Reading the interface of a minibinder for a DUF4258 protein

The starting design is a mostly helical minibinder of 93 residues, set against a DUF4258 domain-containing protein from an Armatimonadota bacterium. Nothing here is measured at the bench: every structure and every effect on binding is a computational prediction.

Target sequence: MTMPLIDHIQALARQGQVEWSSHARQKCYRHNINPDAVINAIASGCELVENYPDDPRGHSCLVLTFEAGVRPLHVVLGVADPSRLVIITVYEPDPHQWIDWRVRRK

Starting binder sequence: QPIPGLRAMEEDDVKNMFKGLAKAAGEDLSDDEIDDLVDVVKGEKELTKKAKKNLKKLLKKLSKKTIKKIFKEHVGDYGFDALPKELKKLANQ

In silico complex, binder last:
């Protein structure tokens, strides 16, 4: 049975099946992002922005979610292992680089 | 083609990664040259001869260990592994 990637991501976040990279934790620290709030945001709902099945590191993707329902976050997730999410990085999308947090500016 | 692992990263992190490589290699790349490399990696610009030459200078002048360290500092664990094999082969020792 295959579930849409975004539904799988949300399910793993709800189950707490998450591994943090040291880089992503450092990004949270430097930018005053609460790591638990990131996981809660993903679990509550996120949107697939870009999908990278051919990432040489293993299948990865970029999702949009909202810390505390208000702060937009981009989260890069490793999803090659179906049993857990790997948080590769997290950042607030720059409006000079992204339209509506979803479309890359040209 | 864009480099998927780097395309998703925050643009400033990718920019600072290339600046770090240039500094470590002793290369004095301009801001425009750095921005060009960033655009190529993100798939917003085709790989020109000049961009390819600059990328080769950075990757060939440094040990693989140093390149991996700089990637890790700016774009995270295994960031070097996000490069296509063609570009990884340019890295020495």
């Amino acid at each position: 049975m295959t579930m849409p990637l975004i539904d799988h991501i949300q399910a793993l976040a709800r189950q707490g099946q998450v591994e943090w990279s040291s880089h992503a934790r450092q990004k949270c620290y430097r930018h005053n992002i609460n790591p638990d709030a990131v996981i809660n945001a993903i679990a509550s709902g996120c949107e697939l922005v870009e999908n990278y099945p051919d990432d040489p590191r293993g299948h990865s993707c970029l999702v949009l979610t909202f810390e505390a329902g208000v702060r937009p976050l981009h989260v890069v997730l490793g999803v090659a292992d179906p049993s857990r999410l790997v948080i590769i990085t997290v950042y607030e999308p720059d409006p000079h680089q992204w339209i509506d947090w979803r479309v890359r500016r040209k | 083609q864009p480099i998927p692992g780097l395309r998703a990263m925050e643009e400033d992190d990718v920019k600072n990664m290339f600046k770090g490589l240039a500094k470590a290699a002793g290369e004095d790349l301009s801001d425009d040259e750095i921005d060009d490399l960033v655009d190529v990696v993100k798939g917003e610009k085709e790989l020109t001869k000049k961009a390819k030459k600059n990328l080769k200078k950075l990757l060939k002048k440094l040990s693989k260990k140093t390149i991996k360290k700089i990637f890790k500092e700016h774009v995270g664990d295994y960031g070097f592994d996000a490069l296509p094999k063609e570009l990884k082969k340019l890295a020495n020792q």

The binder lays its N-terminal loop along the target's strands. Its Pro4 rests on target Tyr52 and Asp55, Arg7 pairs with Glu50, Ala8 sits against Tyr52 and Val76, and Met9 touches Thr89. The backbone of this loop hydrogen bonds to target Tyr91 and Arg104. Binder Glu10 and Asp13 form salt bridges with Lys27 on a target helix, while binder Tyr78 and Ala82 meet Arg57 in a target loop. Each candidate below carries a mutation in the binder and is compared with the current lead, initially this design.

Glu10Ile is predicted to bind far worse. The glutamate pairs with target Lys27 and lies against Tyr91, whereas isoleucine is branched, nonpolar and unable to form a salt bridge. The model finds no reliable placement for this candidate, so its contacts cannot be read, and we cannot tell whether charge, polarity or shape is responsible.

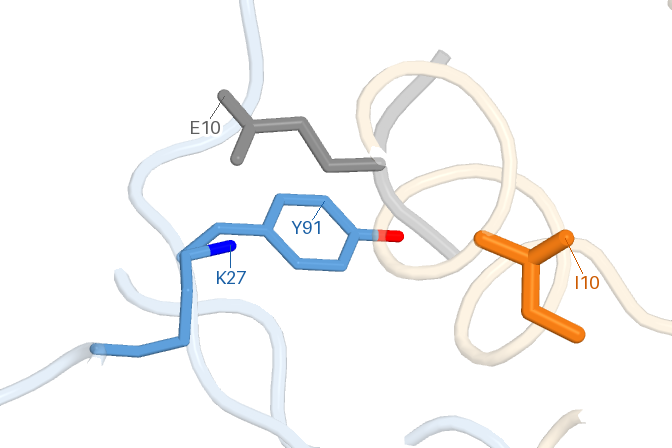
Glu10Ile, overlaid on the earlier pose near target Lys27 and Tyr91, with the old side chain gray, the new one orange and target residues blue. Throughout, dashed lines are the polar contacts of just the one model drawn; the text counts only contacts that most of the models share.

Glu11Arg is favored by the calculation and becomes the current lead. Glutamate rests against target Gln97, which the arginine only grazes, while elsewhere binder Glu44 gains a salt bridge to target Arg104. Local packing does not explain the improvement. Removing a negative charge may help, although that is only an inference.

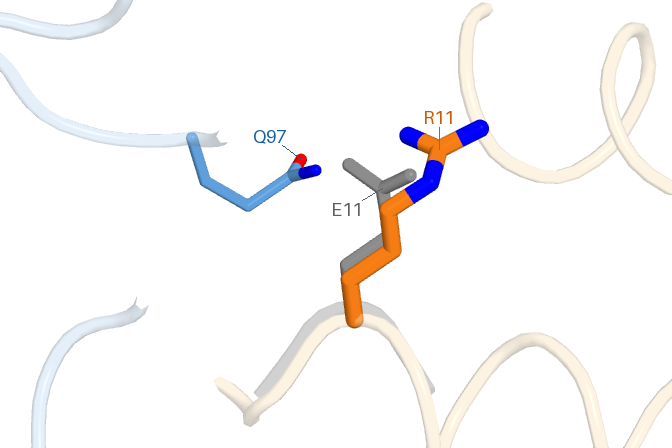
Glu11Arg beside target Gln97.

Tyr78Lys leaves predicted binding about the same and is not kept. The tyrosine lies on target Arg57, while lysine reaches target Val86 instead. Binder Met9, Ala82 and Leu83 pick up contacts with target Ile88, Pro56 and Arg57, respectively, and the Glu44 salt bridge disappears. These changes may offset one another, and the aromatic ring seems dispensable.

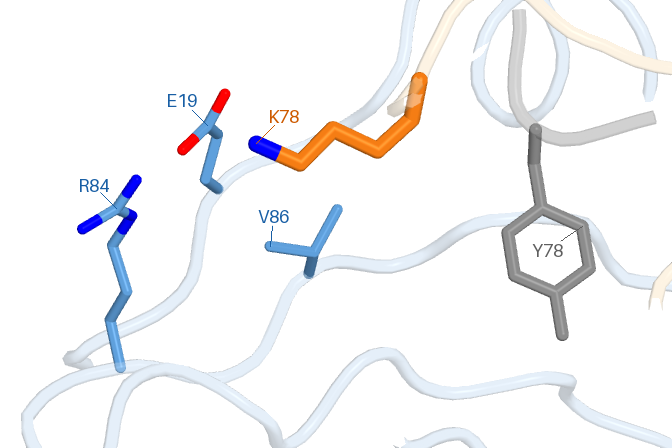
Tyr78Lys near target Glu19, Arg84 and Val86, with the old binder overlaid on the new pose.

Gly5Asn is neither favored nor disfavored by the calculation. Glycine just brushes target Asp55, whereas asparagine lies against Arg57 and hydrogen bonds to it. Binder Tyr78 also gains contact with target Val86, and binder Glu86 with target Pro56. An exposed hydrogen bond often does little more than replace one to water, which may apply here. Gly5 stays.

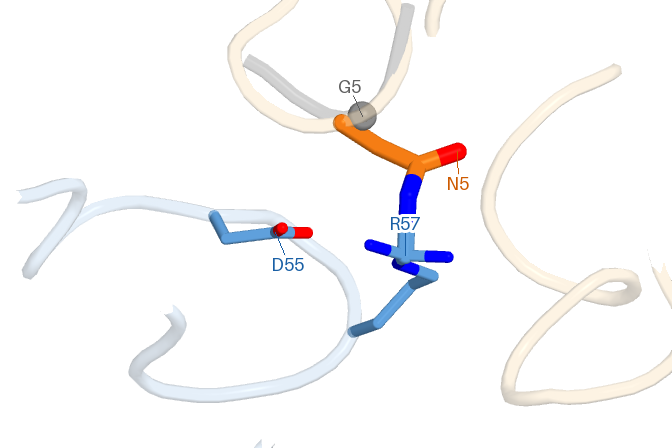
Gly5Asn with target Asp55 and Arg57.

Leu83Gln is predicted to bind better and is carried forward. Leucine, in the binder's fifth helix, has no lasting contact with the target, but glutamine settles against Arg57. A polar amide is plausibly a better neighbor for this charged residue. The N-terminal loop shifts too: Pro4 trades target Tyr52 for Asp54, Ala8 trades Val76 for Leu62, and Met9 gains Ile88. The benefit may therefore extend beyond the mutated site.

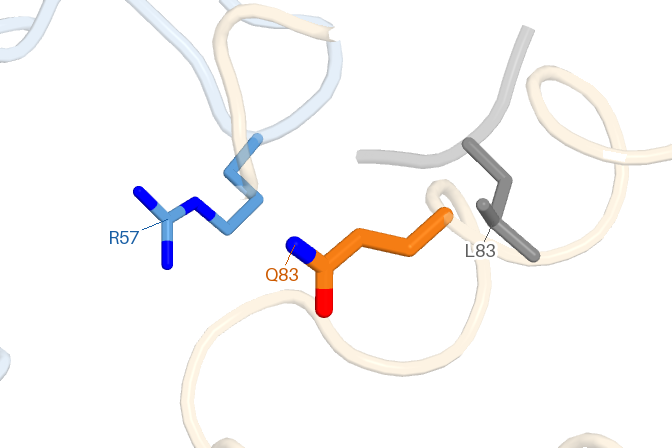
Leu83Gln next to target Arg57.

Arg11Gln is about as likely to bind as the current lead, by the model, so Arg11 remains. In this background both side chains lie against target Gln97. A positive charge appears unnecessary here, consistent with the idea that the earlier gain comes from removing the glutamate.

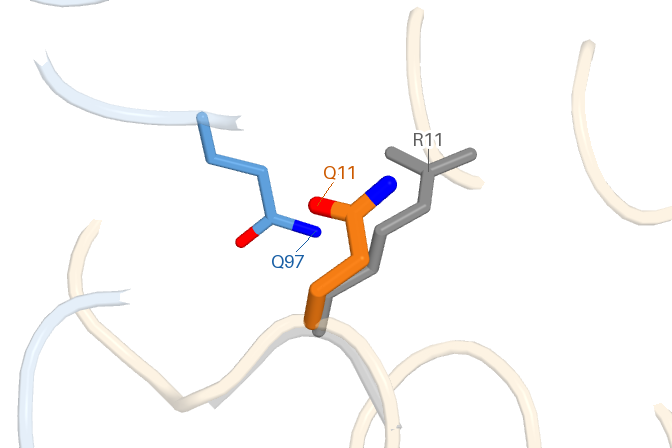
Arg11Gln alongside target Gln97.

Glu10Arg makes little difference to predicted binding and is set aside. The salt bridge to target Lys27 and a hydrogen bond to His31 give way to a positive charge near Lys27, though contact with Tyr91 survives. Binder Pro4 also loses target Asp54, and Asp13 its hydrogen bond to His23. Since charge reversal is tolerated, the lost salt bridge alone is a poor explanation for the isoleucine result. A flexible, polar side chain that can lie along Tyr91 may matter more.

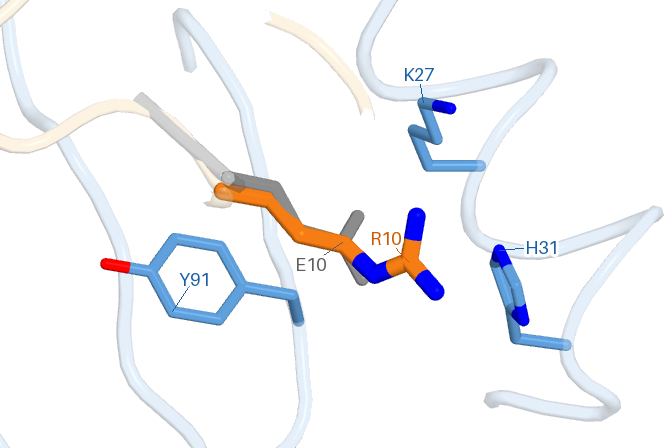
Glu10Arg among target Lys27, His31 and Tyr91.

Gly76Lys is strongly disfavored by the calculation. This binder loop glycine sits at the edge of contact with target His23, and lysine finds no stable partner. Neighboring Asp77 gains a hydrogen bond to target Ser22, but Gln83 leaves Arg57. Glycine allows close approaches and backbone angles that other residues resist, so a side chain here may disturb how the loop sits.

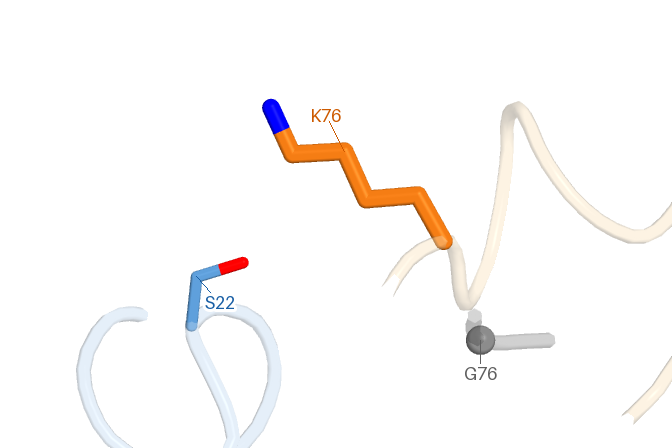
Gly76Lys near target Ser22, with the old binder overlaid on the new pose.

Arg7Tyr is predicted to bind worse. Tyrosine preserves the packing against target Tyr52 and Arg104 and the backbone hydrogen bond to Arg104. It even replaces the like-charge encounter with Arg104 by another hydrogen bond. However, it gives up the salt bridge to target Glu50, and binder Glu44 loses its own to Arg104. The charge pairing with Glu50 seems worth more than what tyrosine adds.

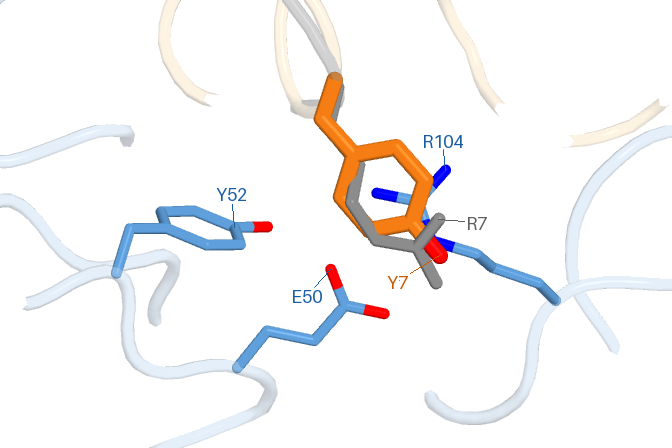
Arg7Tyr with target Glu50, Tyr52 and Arg104.

Ala8Trp is much less likely to bind, by the model. Alanine fits against target Tyr52 and Leu62. Tryptophan keeps Tyr52 and the backbone bond to Tyr91, and spreads to Arg57, Val76, Ile88 and Thr89. Meanwhile, binder Pro4 slips from Asp54 and Asp55 to Pro56, Gly5 loses its backbone bond to Arg57, and Met9 reaches His23. The bulky ring probably pushes the loop out of place, so touching more of the target need not mean fitting it better.

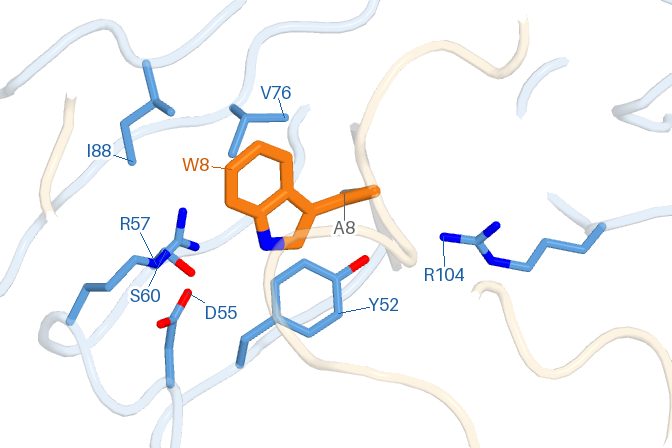
Ala8Trp surrounded by target residues including Tyr52, Arg57, Val76 and Ile88.

Pro4Val is predicted to bind about equally well and is not adopted. Proline rests on target Asp54 and Asp55, while valine rests on Tyr52 and Asp55. Both are compact and nonpolar, which suggests that modest packing is enough here without proline's rigid ring.

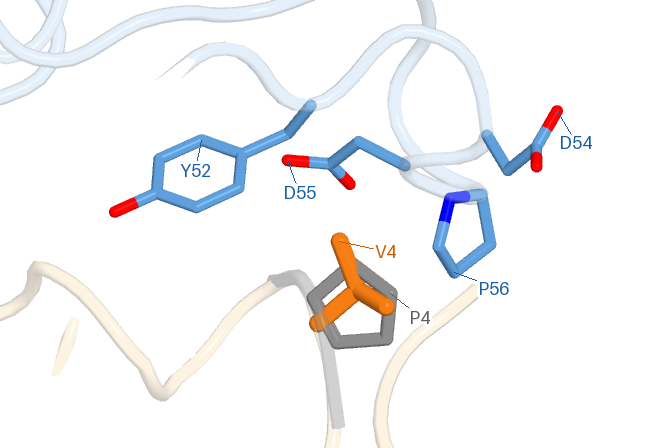
Pro4Val near target Tyr52, Asp54, Asp55 and Pro56.

Glu86Lys comes out level with the current lead in the calculation, and the lead stands. At this position in the binder's fifth helix, both side chains lie against target Pro56. Each has a flexible hydrocarbon stem that can meet a proline ring, and the sign of the charge seems to matter little.

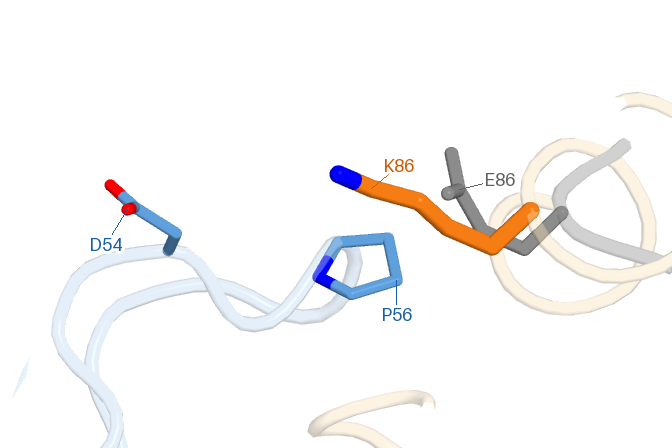
Glu86Lys with target Asp54 and Pro56.

Glu86Ala is more likely to bind, by the model, and joins Arg11 and Gln83 in the current lead. Alanine gives up steady contact with target Pro56, and the binder's Glu44 no longer pairs with Arg104, so the contacts do not account for the gain. Alanine may stabilize the helix, or spare the interface a long, charged side chain, which lysine would not do.

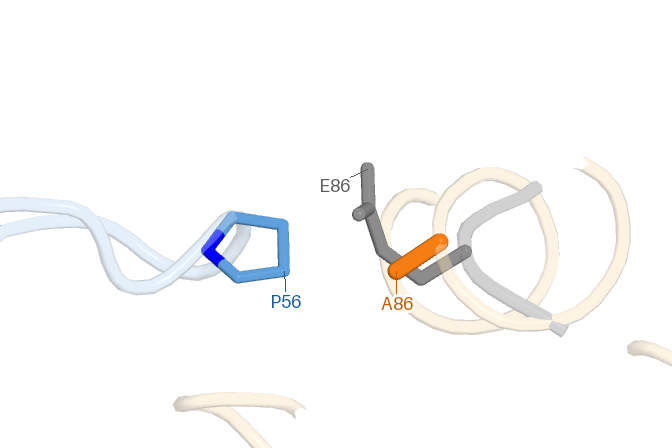
Glu86Ala beside target Pro56.

Val75Met is disfavored by the calculation. Valine, in the binder's fourth helix, lightly touches target His23 and Arg57, and methionine only skims His23. Binder Asp77 loses its contact with target Ser21 and its hydrogen bond to the His23 backbone, and Arg11 leaves Gln97. The longer side chain may unsettle the adjoining loop while adding nothing itself.

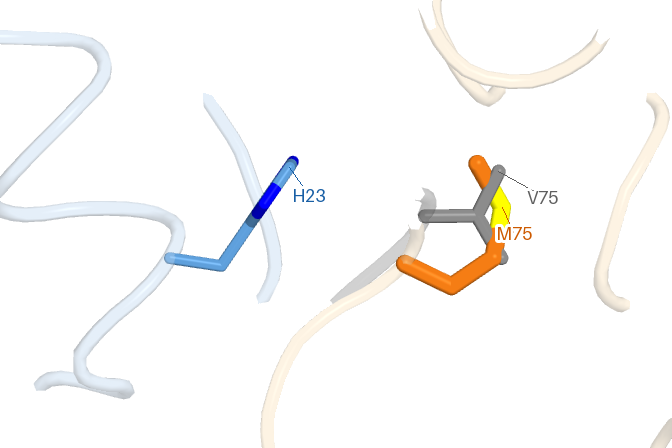
Val75Met near target His23.

Arg11Gln, now in the background containing Ala86, again leaves predicted binding essentially unchanged, and arginine is retained. Either residue contacts target Gln97. The salt bridge between binder Glu44 and target Arg104 returns without a clear benefit, which argues against giving that pair much credit for earlier outcomes.

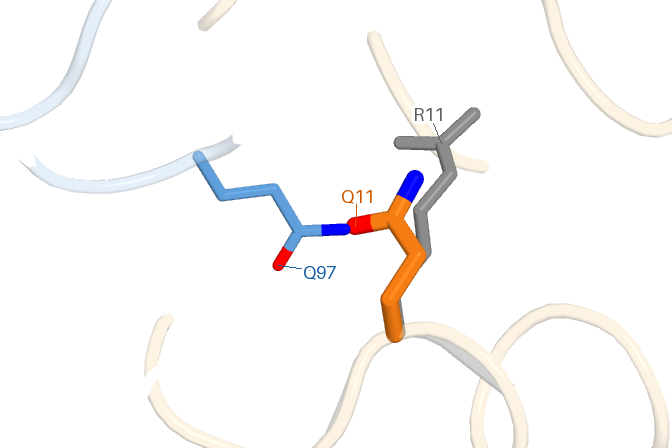
Arg11Gln against target Gln97.

Asp13Arg is predicted to bind much worse. The aspartate, in the binder's first helix, hydrogen bonds to target His23 and pairs with Lys27. Arginine would bring bulk and positive charge to that spot, a likely source of crowding and repulsion. The model cannot place this candidate with confidence, however, so that explanation rests on the old contacts alone.

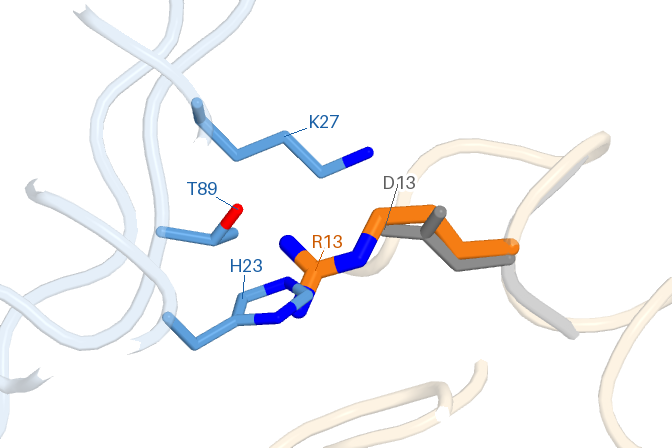
Asp13Arg, overlaid on the earlier pose near target His23, Lys27 and Thr89.

Arg7Glu is less likely to bind, by the model. Packing on target Tyr52 and Arg104 and the backbone bond persist, but the salt bridge to Glu50 becomes a meeting of negative charges. Binder Met9 gains target Val76, while Pro4 loses Asp55 and Gln83 loses Arg57. Tyrosine and glutamate both forfeit the Glu50 pairing, which supports a preference for positive charge here despite nearby Arg104.

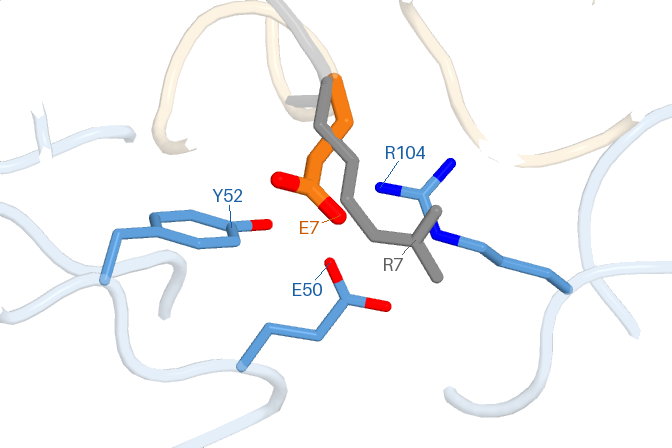
Arg7Glu among target Glu50, Tyr52 and Arg104.

Gly76Thr is predicted to bind worse. Unlike glycine, threonine presses against target His23 and Ile88 and hydrogen bonds to the Ile88 backbone, and binder Val75 gains a backbone bond to His23. Yet Gln83 loses target Arg57, just as it does with lysine at position 76. A side chain here may shift the loop at the expense of the following helix.

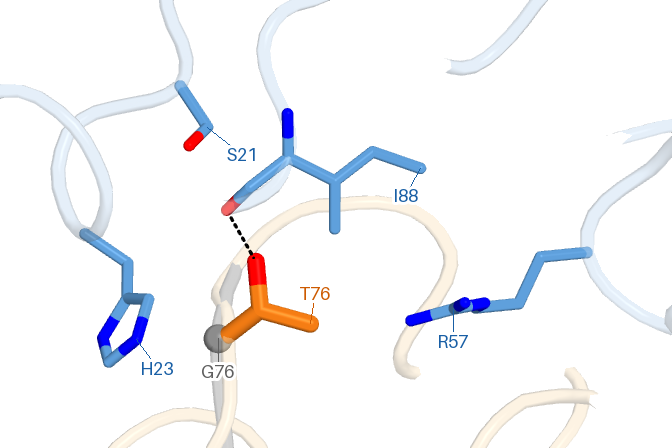
Gly76Thr with target Ser21, His23, Arg57 and Ile88.

The best design overall is Glu11Arg + Leu83Gln + Glu86Ala. It is predicted to bind far better than the starting design, and the model is confident in its interface.

Final binder sequence: QPIPGLRAMERDDVKNMFKGLAKAAGEDLSDDEIDDLVDVVKGEKELTKKAKKNLKKLLKKLSKKTIKKIFKEHVGDYGFDAQPKALKKLANQ

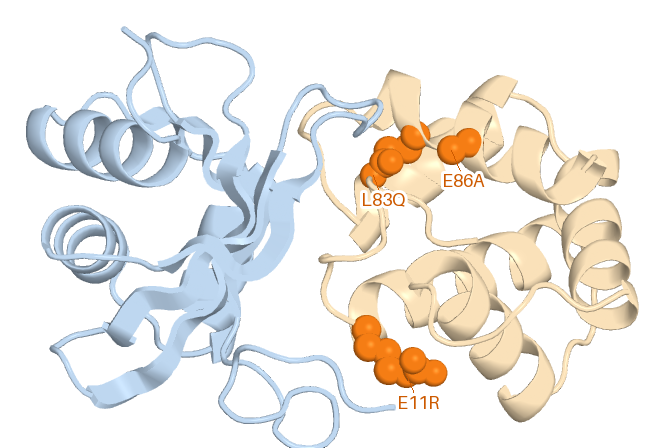
The final complex, with the target pale blue, the binder pale orange and the side chains that differ from the start shown as orange spheres.

The predictions favor a binder whose N-terminal loop lies close along the target's strands, with backbone hydrogen bonds to Arg57, Tyr91 and Arg104. Its key side chains appear to be a positive Arg7 for target Glu50, a small Ala8 against Tyr52 and Leu62, and an acidic Asp13 facing His23 and Lys27. Met9 lies on target Ile88 and Thr89, though it is never varied. Binder position 10 accepts a flexible polar residue of either charge, and position 11 is best served by arginine or glutamine.

In the binder's C-terminal region, the calculation favors a compact Val75 and a Gly76, beside an Asp77 that hydrogen bonds to the backbone of target Ser22 and His23. It also prefers a polar Gln83 against target Arg57 and a small Ala86. Positions 4, 5 and 78 tolerate the substitutions tried. The changes to avoid, by these predictions, are removing the positive charge at 7, adding bulk at 8 or 75, placing isoleucine at 10 or arginine at 13, and giving position 76 a side chain, even when the change creates new contacts.